# Editing a nanobody against Thalassospira DinB

The target was the damage-inducible protein DinB from Thalassospira.

Target sequence: MNAAYFQMLARYNQWANNHVLAACQTLEQVDLDAPREAFFPSITKTLNHLLVADTLWVARLRGEVLNRALDDVPWPLFEDYKAARLACDQDLIALVDGLSDADLSKTIAYKTVAGTPYETSCHIILGHVFNHQTHHRGQVHSQLMSAGCPSLEIDLIYYALAQGYLK

Starting nanobody, numbered sequentially along the chain: EVQLVESGGGLVQAGGSLRLSCVASGILKNRIIMAWYRQPPGNERDWVATILNDKTRSADSVKGRFTVSRDNAKNTLYLQMNSLEPEDTATYYCWDTWSDIWGQGTLVTVSS

All structures here were generated by a model, and the effects on binding were predicted from those structures, not measured.

## CDR1, CDR2 and the stretch from A22 to E28

Round 1 made two edits to the nanobody, I33Y and K55L. In CDR1, I33 had rested against the target's helical residues A22 and A23, while K55 in CDR2 had leaned on the target's T26. By the model's reckoning, the variant was a much weaker binder than the starting design. It had no reliable pose from which to read new contacts. Tyrosine may have been too bulky for the alanine surface, or leucine a poor substitute for a long, charged side chain, but the pair could not be separated.

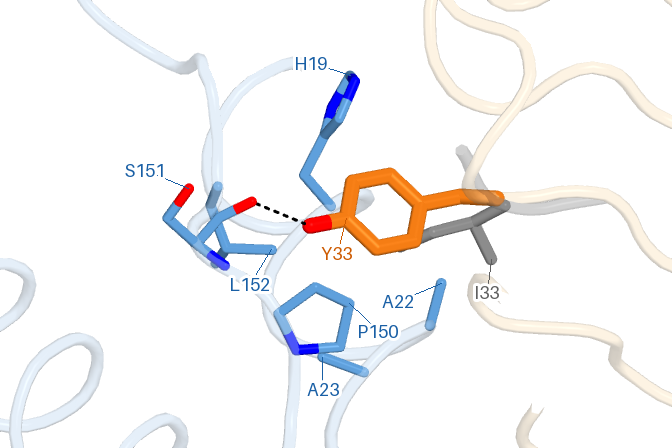
I33Y near the target's H19, A22, A23 and P150, with the old side chain in gray, the new one in orange and target residues in blue. Here and below, any dashes link polar atoms that lie close in one sampled model; the text goes by what most predictions agree on, which may be fewer bonds.

Round 2 tried R57H in CDR2. The arginine had hydrogen-bonded to the backbone of the target's Q25 and L27, lain along T26, L27 and E28, and formed a salt bridge with E28. The edit left the predicted hold on the target far looser, so the starting design remained the current lead. The model could not place the variant with confidence. A stiff, mostly uncharged ring may have fitted badly where a flexible arginine had followed the target out of its helix and into a loop.

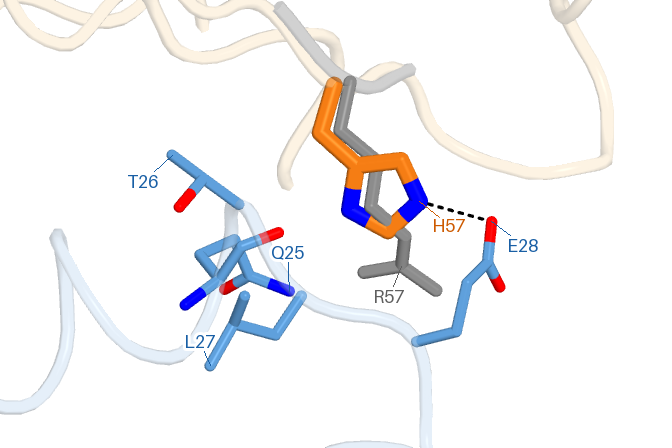
R57H beside the target's Q25, T26, L27 and E28.

Round 3 combined L52I with R57S. L52, also in CDR2, had bridged two parts of the target, touching A23 and T26 on the helix and C149 and P150 on a loop. R57 had held the stretch from Q25 to E28. Following these edits, predicted binding was sharply reduced, and both were dropped. No dependable pose emerged. Isoleucine branches closer to the backbone than leucine, and serine lacks arginine's reach, so either could have contributed.

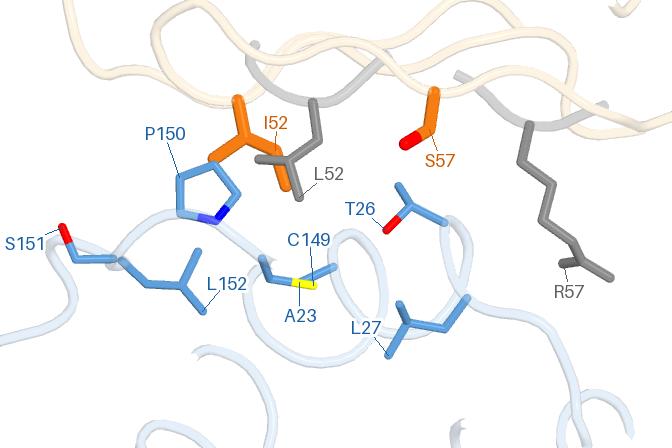
The L52I, R57S variant, with the target's A23, T26, C149 and P150.

Round 4 tested K55S alone, shortening the lysine that had lain against the target's T26. The computed effect on binding was strongly negative, and the lysine stayed. The variant's position on the target was uncertain. Serine gave up both length and positive charge, which suggested that at least one of them mattered more than the lysine's modest contact implied.

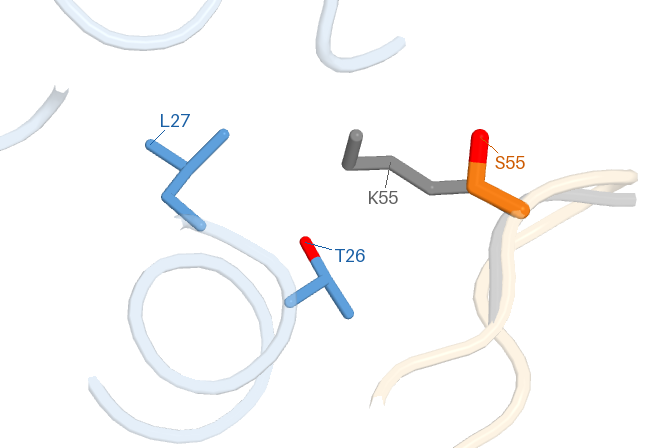
K55S laid onto the earlier design's pose, next to the target's T26 and L27.

Round 5 paired K55T with R57F. Both original residues had touched the target's T26, and R57 had also supplied backbone hydrogen bonds and the salt bridge to E28. The model rated this variant a far weaker binder than the current lead and found no convincing pose for it. A short side chain at 55 and a ring at 57 echoed rounds 4 and 2, so both edits were plausible causes.

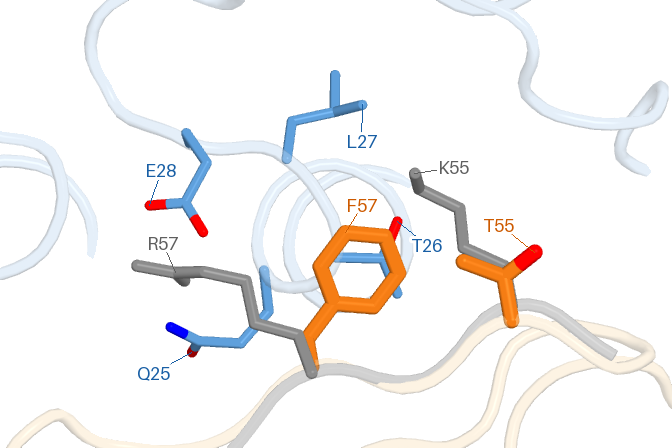
R57F and K55T laid onto the earlier design's pose, along the target's Q25 to E28.

Round 6 introduced L52Q and N53R. L52 had sat between the target's helix and its C149–P150 loop, and the neighboring N53 had touched P150. Together, the edits left the modelled grip much looser, and neither was kept. There was no trustworthy pose to inspect. Two longer, polar side chains may have crowded this largely nonpolar patch, though their separate effects were unknown.

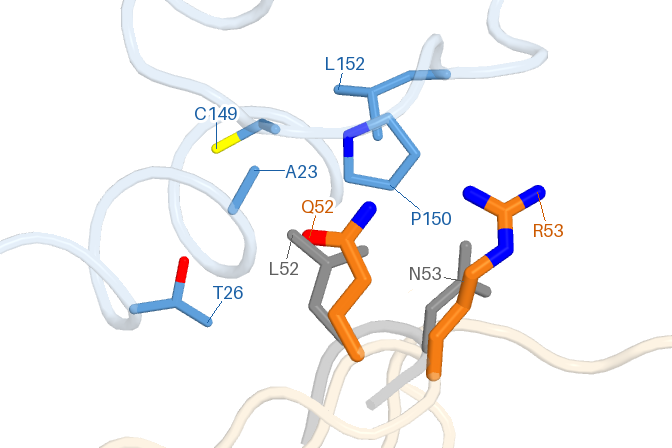
L52Q and N53R laid onto the earlier design's pose, near the target's A23, T26, C149 and P150.

Round 7 brought back I33Y, this time with R57T. The edits replaced the isoleucine on the target's A22 and A23 and the arginine that reached E28. Predicted binding fell steeply after these changes, leaving the starting design in the lead. Again the model settled on no clear pose. Both variants containing Y33 had fared poorly, but each carried a second edit, so the tyrosine could not be singled out.

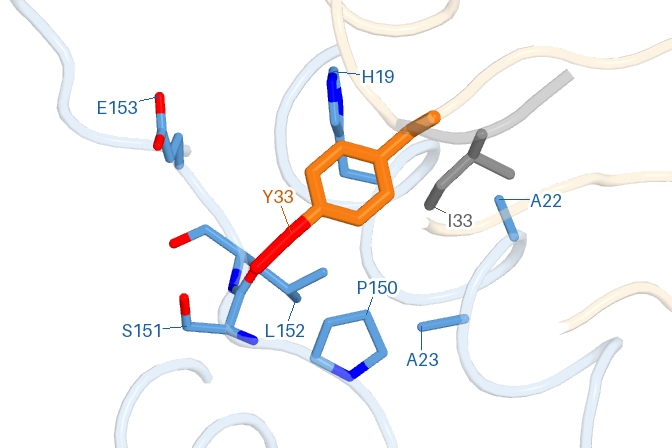
I33Y from the I33Y, R57T variant, with the target's H19, A22, A23, P150 and L152.

## CDR3 and the helical face around W15

Round 8 made K55R in CDR2 and W98F in CDR3. K55 had touched the target's T26. W98 had lain against Y158, L161 and A162 while its backbone hydrogen-bonded to the target's W15. The predicted effect on binding was positive, and the variant became the current lead with both edits.

R55 kept the T26 contact and added a hydrogen bond to the backbone of the target's G148, a natural partner for arginine's long, donor-rich side chain. F98 retained the backbone bond and the contacts with L161 and A162, but traded Y158 for packing against W15. The smaller ring may have sat more comfortably between these helices. Either edit, or both, could have produced the gain.

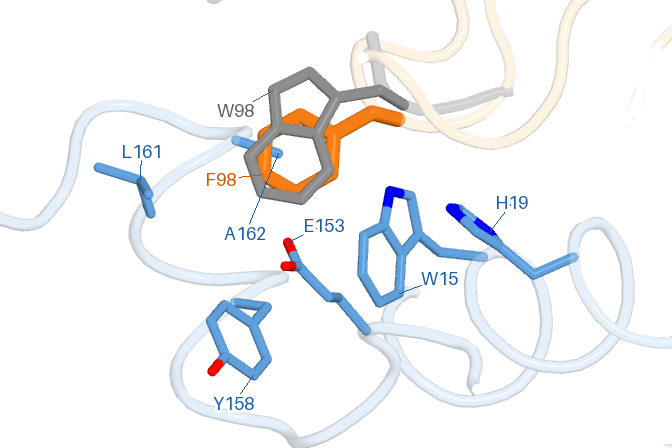
W98F among the target's W15, Y158, L161 and A162.

Round 9 changed the same CDR3 position with F98L, replacing the ring that had nestled against the target's W15, L161 and A162. In the model, the F98L variant was a much weaker binder than the current lead, so phenylalanine stayed. No credible pose was available. Since leucine is also hydrophobic, the site probably needed the broad, flat face that tryptophan and phenylalanine share.

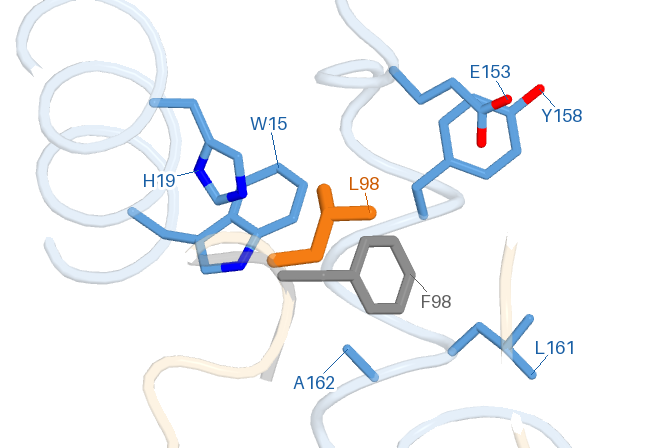
F98L with the target's W15, Y158, L161 and A162.

Round 10 moved one residue along CDR3 to T97V. The threonine had touched the target's H19. This edit left the predicted hold tighter and was carried forward into the current lead. V97 packed against N18 as well as H19. Valine has nearly the shape of threonine, with a methyl in place of the hydroxyl. That hydroxyl had shown no hydrogen bond to the target, so the swap likely improved packing and avoided burying an unpaired polar group.

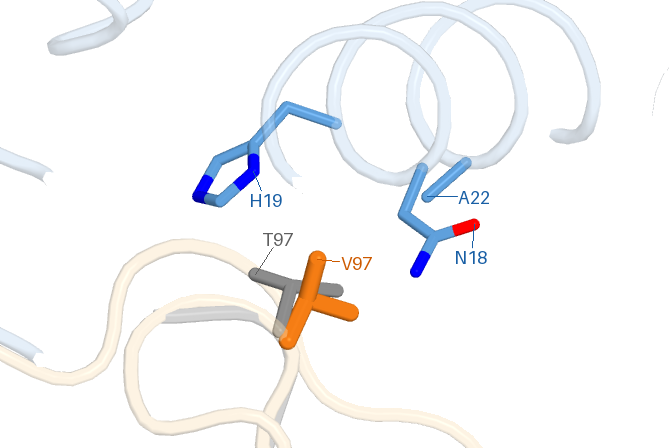
T97V against the target's N18, H19 and A22.

## Position 52 and the loop around P150

Round 11 tried L52R, at the leucine lodged among the target's A23, T26, C149 and P150. Following L52R, computed binding was greatly reduced, and the edit was set aside. The model offered no firm placement. Arginine was probably too long for the space, and its charge would have found little compensation among those side chains.

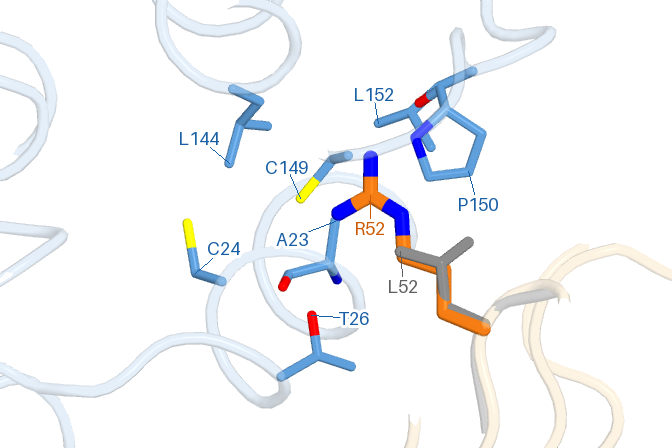
L52R laid onto the earlier design's pose, amid the target's A23, T26, C149 and P150.

Round 12 put L52N at the same junction of helix and loop. Its effect on predicted binding was roughly neutral, and the current lead kept leucine. N52 touched only P150, and the nanobody's I33 lost a contact it had been making with the target's H19. The thinner contacts did not explain why the variant held up. Asparagine is close to leucine in size and branching, so fitting the space may have mattered more than being hydrophobic.

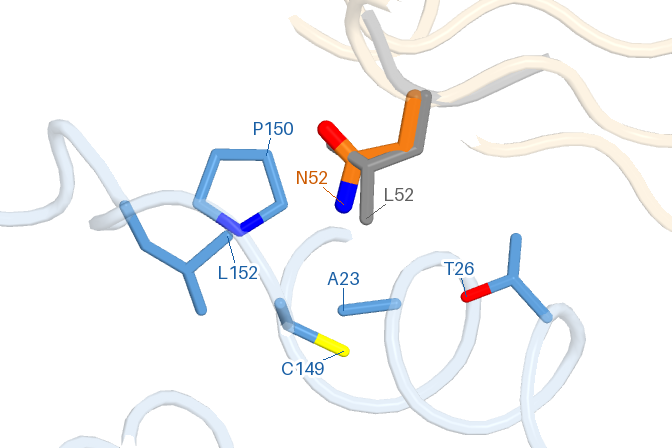
N52, from the L52N edit, with the target's A23, T26, C149 and P150.

## CDR1 at L161 and CDR2 along T26

Round 13 tested K29Y in CDR1, where the lysine had been resting on the target's L161. By the model's estimate, the variant was about as good a binder as the current lead, and it was not adopted. Y29 kept the L161 contact, packed against E153 and Y158, and hydrogen-bonded to E153. A tyrosine can offer both a packing surface and a hydroxyl to such a mixed patch, yet the richer contacts brought no clear benefit.

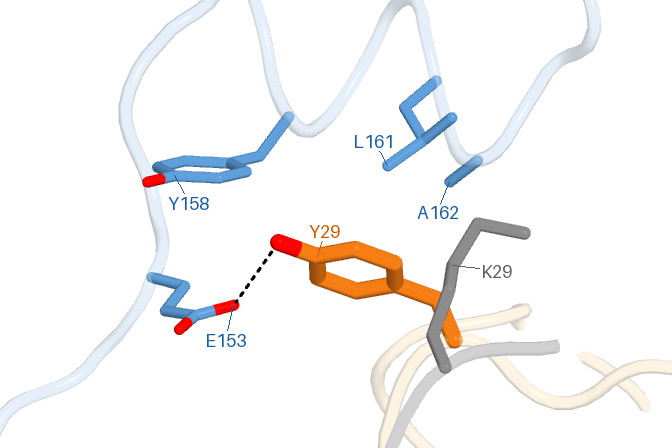
K29Y near the target's E153, Y158, L161 and A162.

Round 14 made T50N, altering a CDR2 threonine that had pressed against the target's T26. The edit left the modelled hold far looser, so T50 was retained. The variant could not be positioned reliably. Threonine's compact, branched shape and methyl group may have suited this close contact better than a longer, more polar amide.

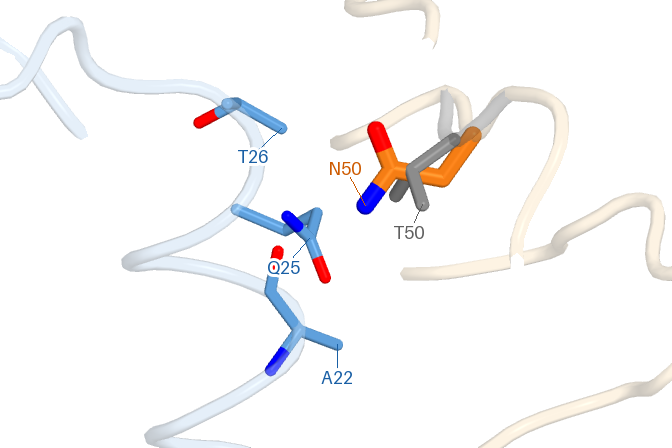
T50N laid onto the earlier design's pose, by the target's A22, Q25 and T26.

Round 15 tried R57K. In the current lead, R57 had hydrogen-bonded to the backbone of the target's Q25, touched T26 and L27, and paired with E28. After R57K, predicted binding was essentially unaltered, and arginine stayed. K57 preserved the T26 contact and the salt bridge, and made its backbone hydrogen bond to L27 instead. The nanobody's framework residue K63 lost its own salt bridge to E28. As another long, flexible cation, lysine apparently covered much of arginine's role.

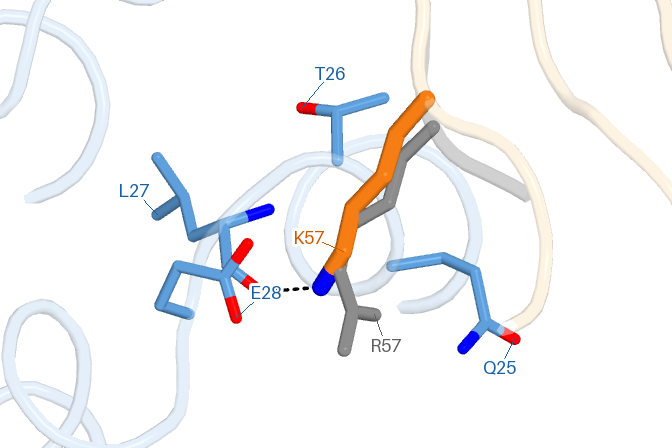
R57K alongside the target's Q25, T26, L27 and E28.

Round 16 combined K29Y with R57G, replacing the lysine on the target's L161 and removing the side chain that had spanned Q25 to E28. The expected effect on binding was about neutral, and the current lead was unchanged. Y29 lay against E153, Y158 and L161, while G57 only grazed Q25 and T26. Elsewhere, the nanobody's T50 gained a contact with A22, and R55 packed against G148.

The salt bridge from position 57 was therefore dispensable in this setting. Glycine may have let CDR2 settle in a way that a histidine ring could not, although the other edits present by then might also have cushioned the loss.

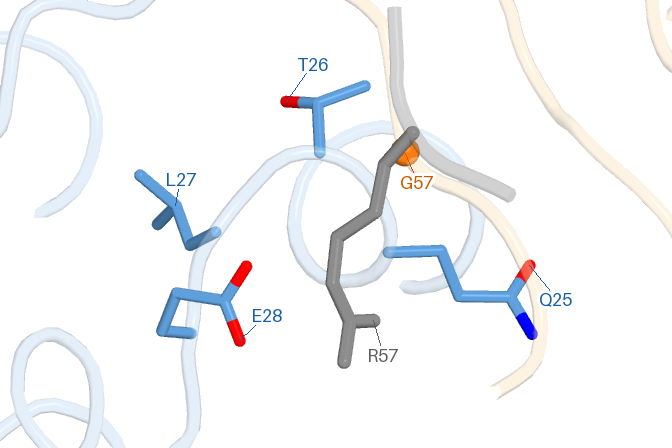
R57G from the K29Y, R57G variant, facing the target's Q25, T26, L27 and E28.

Round 17 paired K29Y with N53G. K29 had touched the target's L161, and N53 by then made only a glancing contact with P150. The model judged this variant a stronger binder than the current lead, and both edits were kept. Y29 packed only against L161, G53 still just brushed P150, and the nanobody's I32 gained a contact with that proline. Glycine may have freed the CDR2 turn and let CDR1 draw closer. Because K29Y alone had been neutral, the comparison pointed to N53G, though it was never tested without the tyrosine.

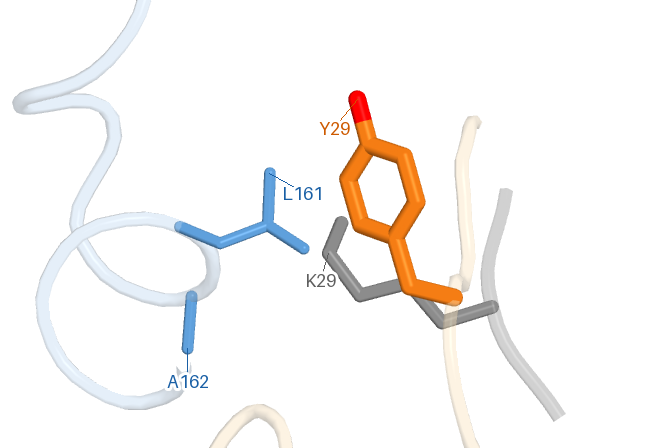
K29Y from the K29Y, N53G variant, next to the target's L161 and A162.

## The whole interface

The round 17 variant was the best design overall, carrying K29Y, N53G, K55R, T97V and W98F. It was predicted to bind far better than the starting nanobody, and its interface was modelled with confidence.

Final sequence: EVQLVESGGGLVQAGGSLRLSCVASGILYNRIIMAWYRQPPGNERDWVATILGDRTRSADSVKGRFTVSRDNAKNTLYLQMNSLEPEDTATYYCWDVFSDIWGQGTLVTVSS

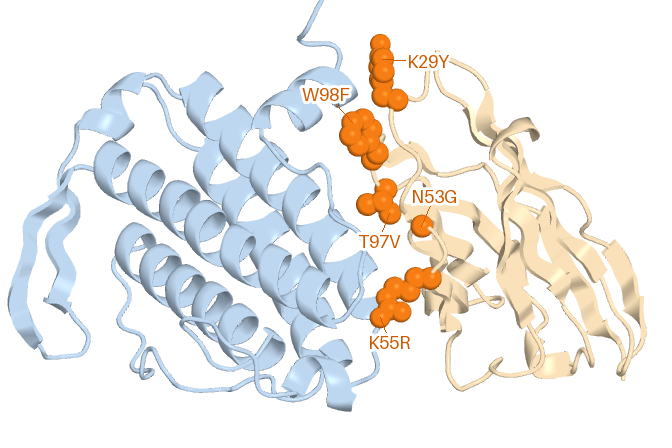
The final complex, with the target in pale blue, the nanobody in pale orange and the side chains that differ from the start as orange spheres.

On the target's helical face, the predictions favor an aromatic residue at binder position 98, where phenylalanine ended up against W15, Y158 and A162. They also favor a small, nonpolar valine at 97 against N18 and H19.

Around the target's T26 and P150, they favor compact residues: threonine at 50, leucine or the similarly shaped asparagine at 52, and glycine at 53, at least alongside Y29. Position 55 appears to want a long, positive side chain, and its arginine finally rested on C149. Arginine or lysine at 57 complements E28, although glycine was tolerated in one pairing. Isoleucine remains the safer choice at 33, against H19, A22 and L152.

Some contacts appeared in both the first and last designs and were never tested. These were the hydrogen bonds from the binder's N30 to E153 and Y37 to K82, the packing of W47 on Q25 and W95 on N18, and the salt bridge from K63 to E28.

The predictions argue most directly against leucine at 98, asparagine at 50, arginine at 52, serine at 55 and histidine at 57. Tyrosine at 33 is suspect only from paired edits. Across the interface, they appear to favor a side chain that fits its space over one that simply touches more of the target.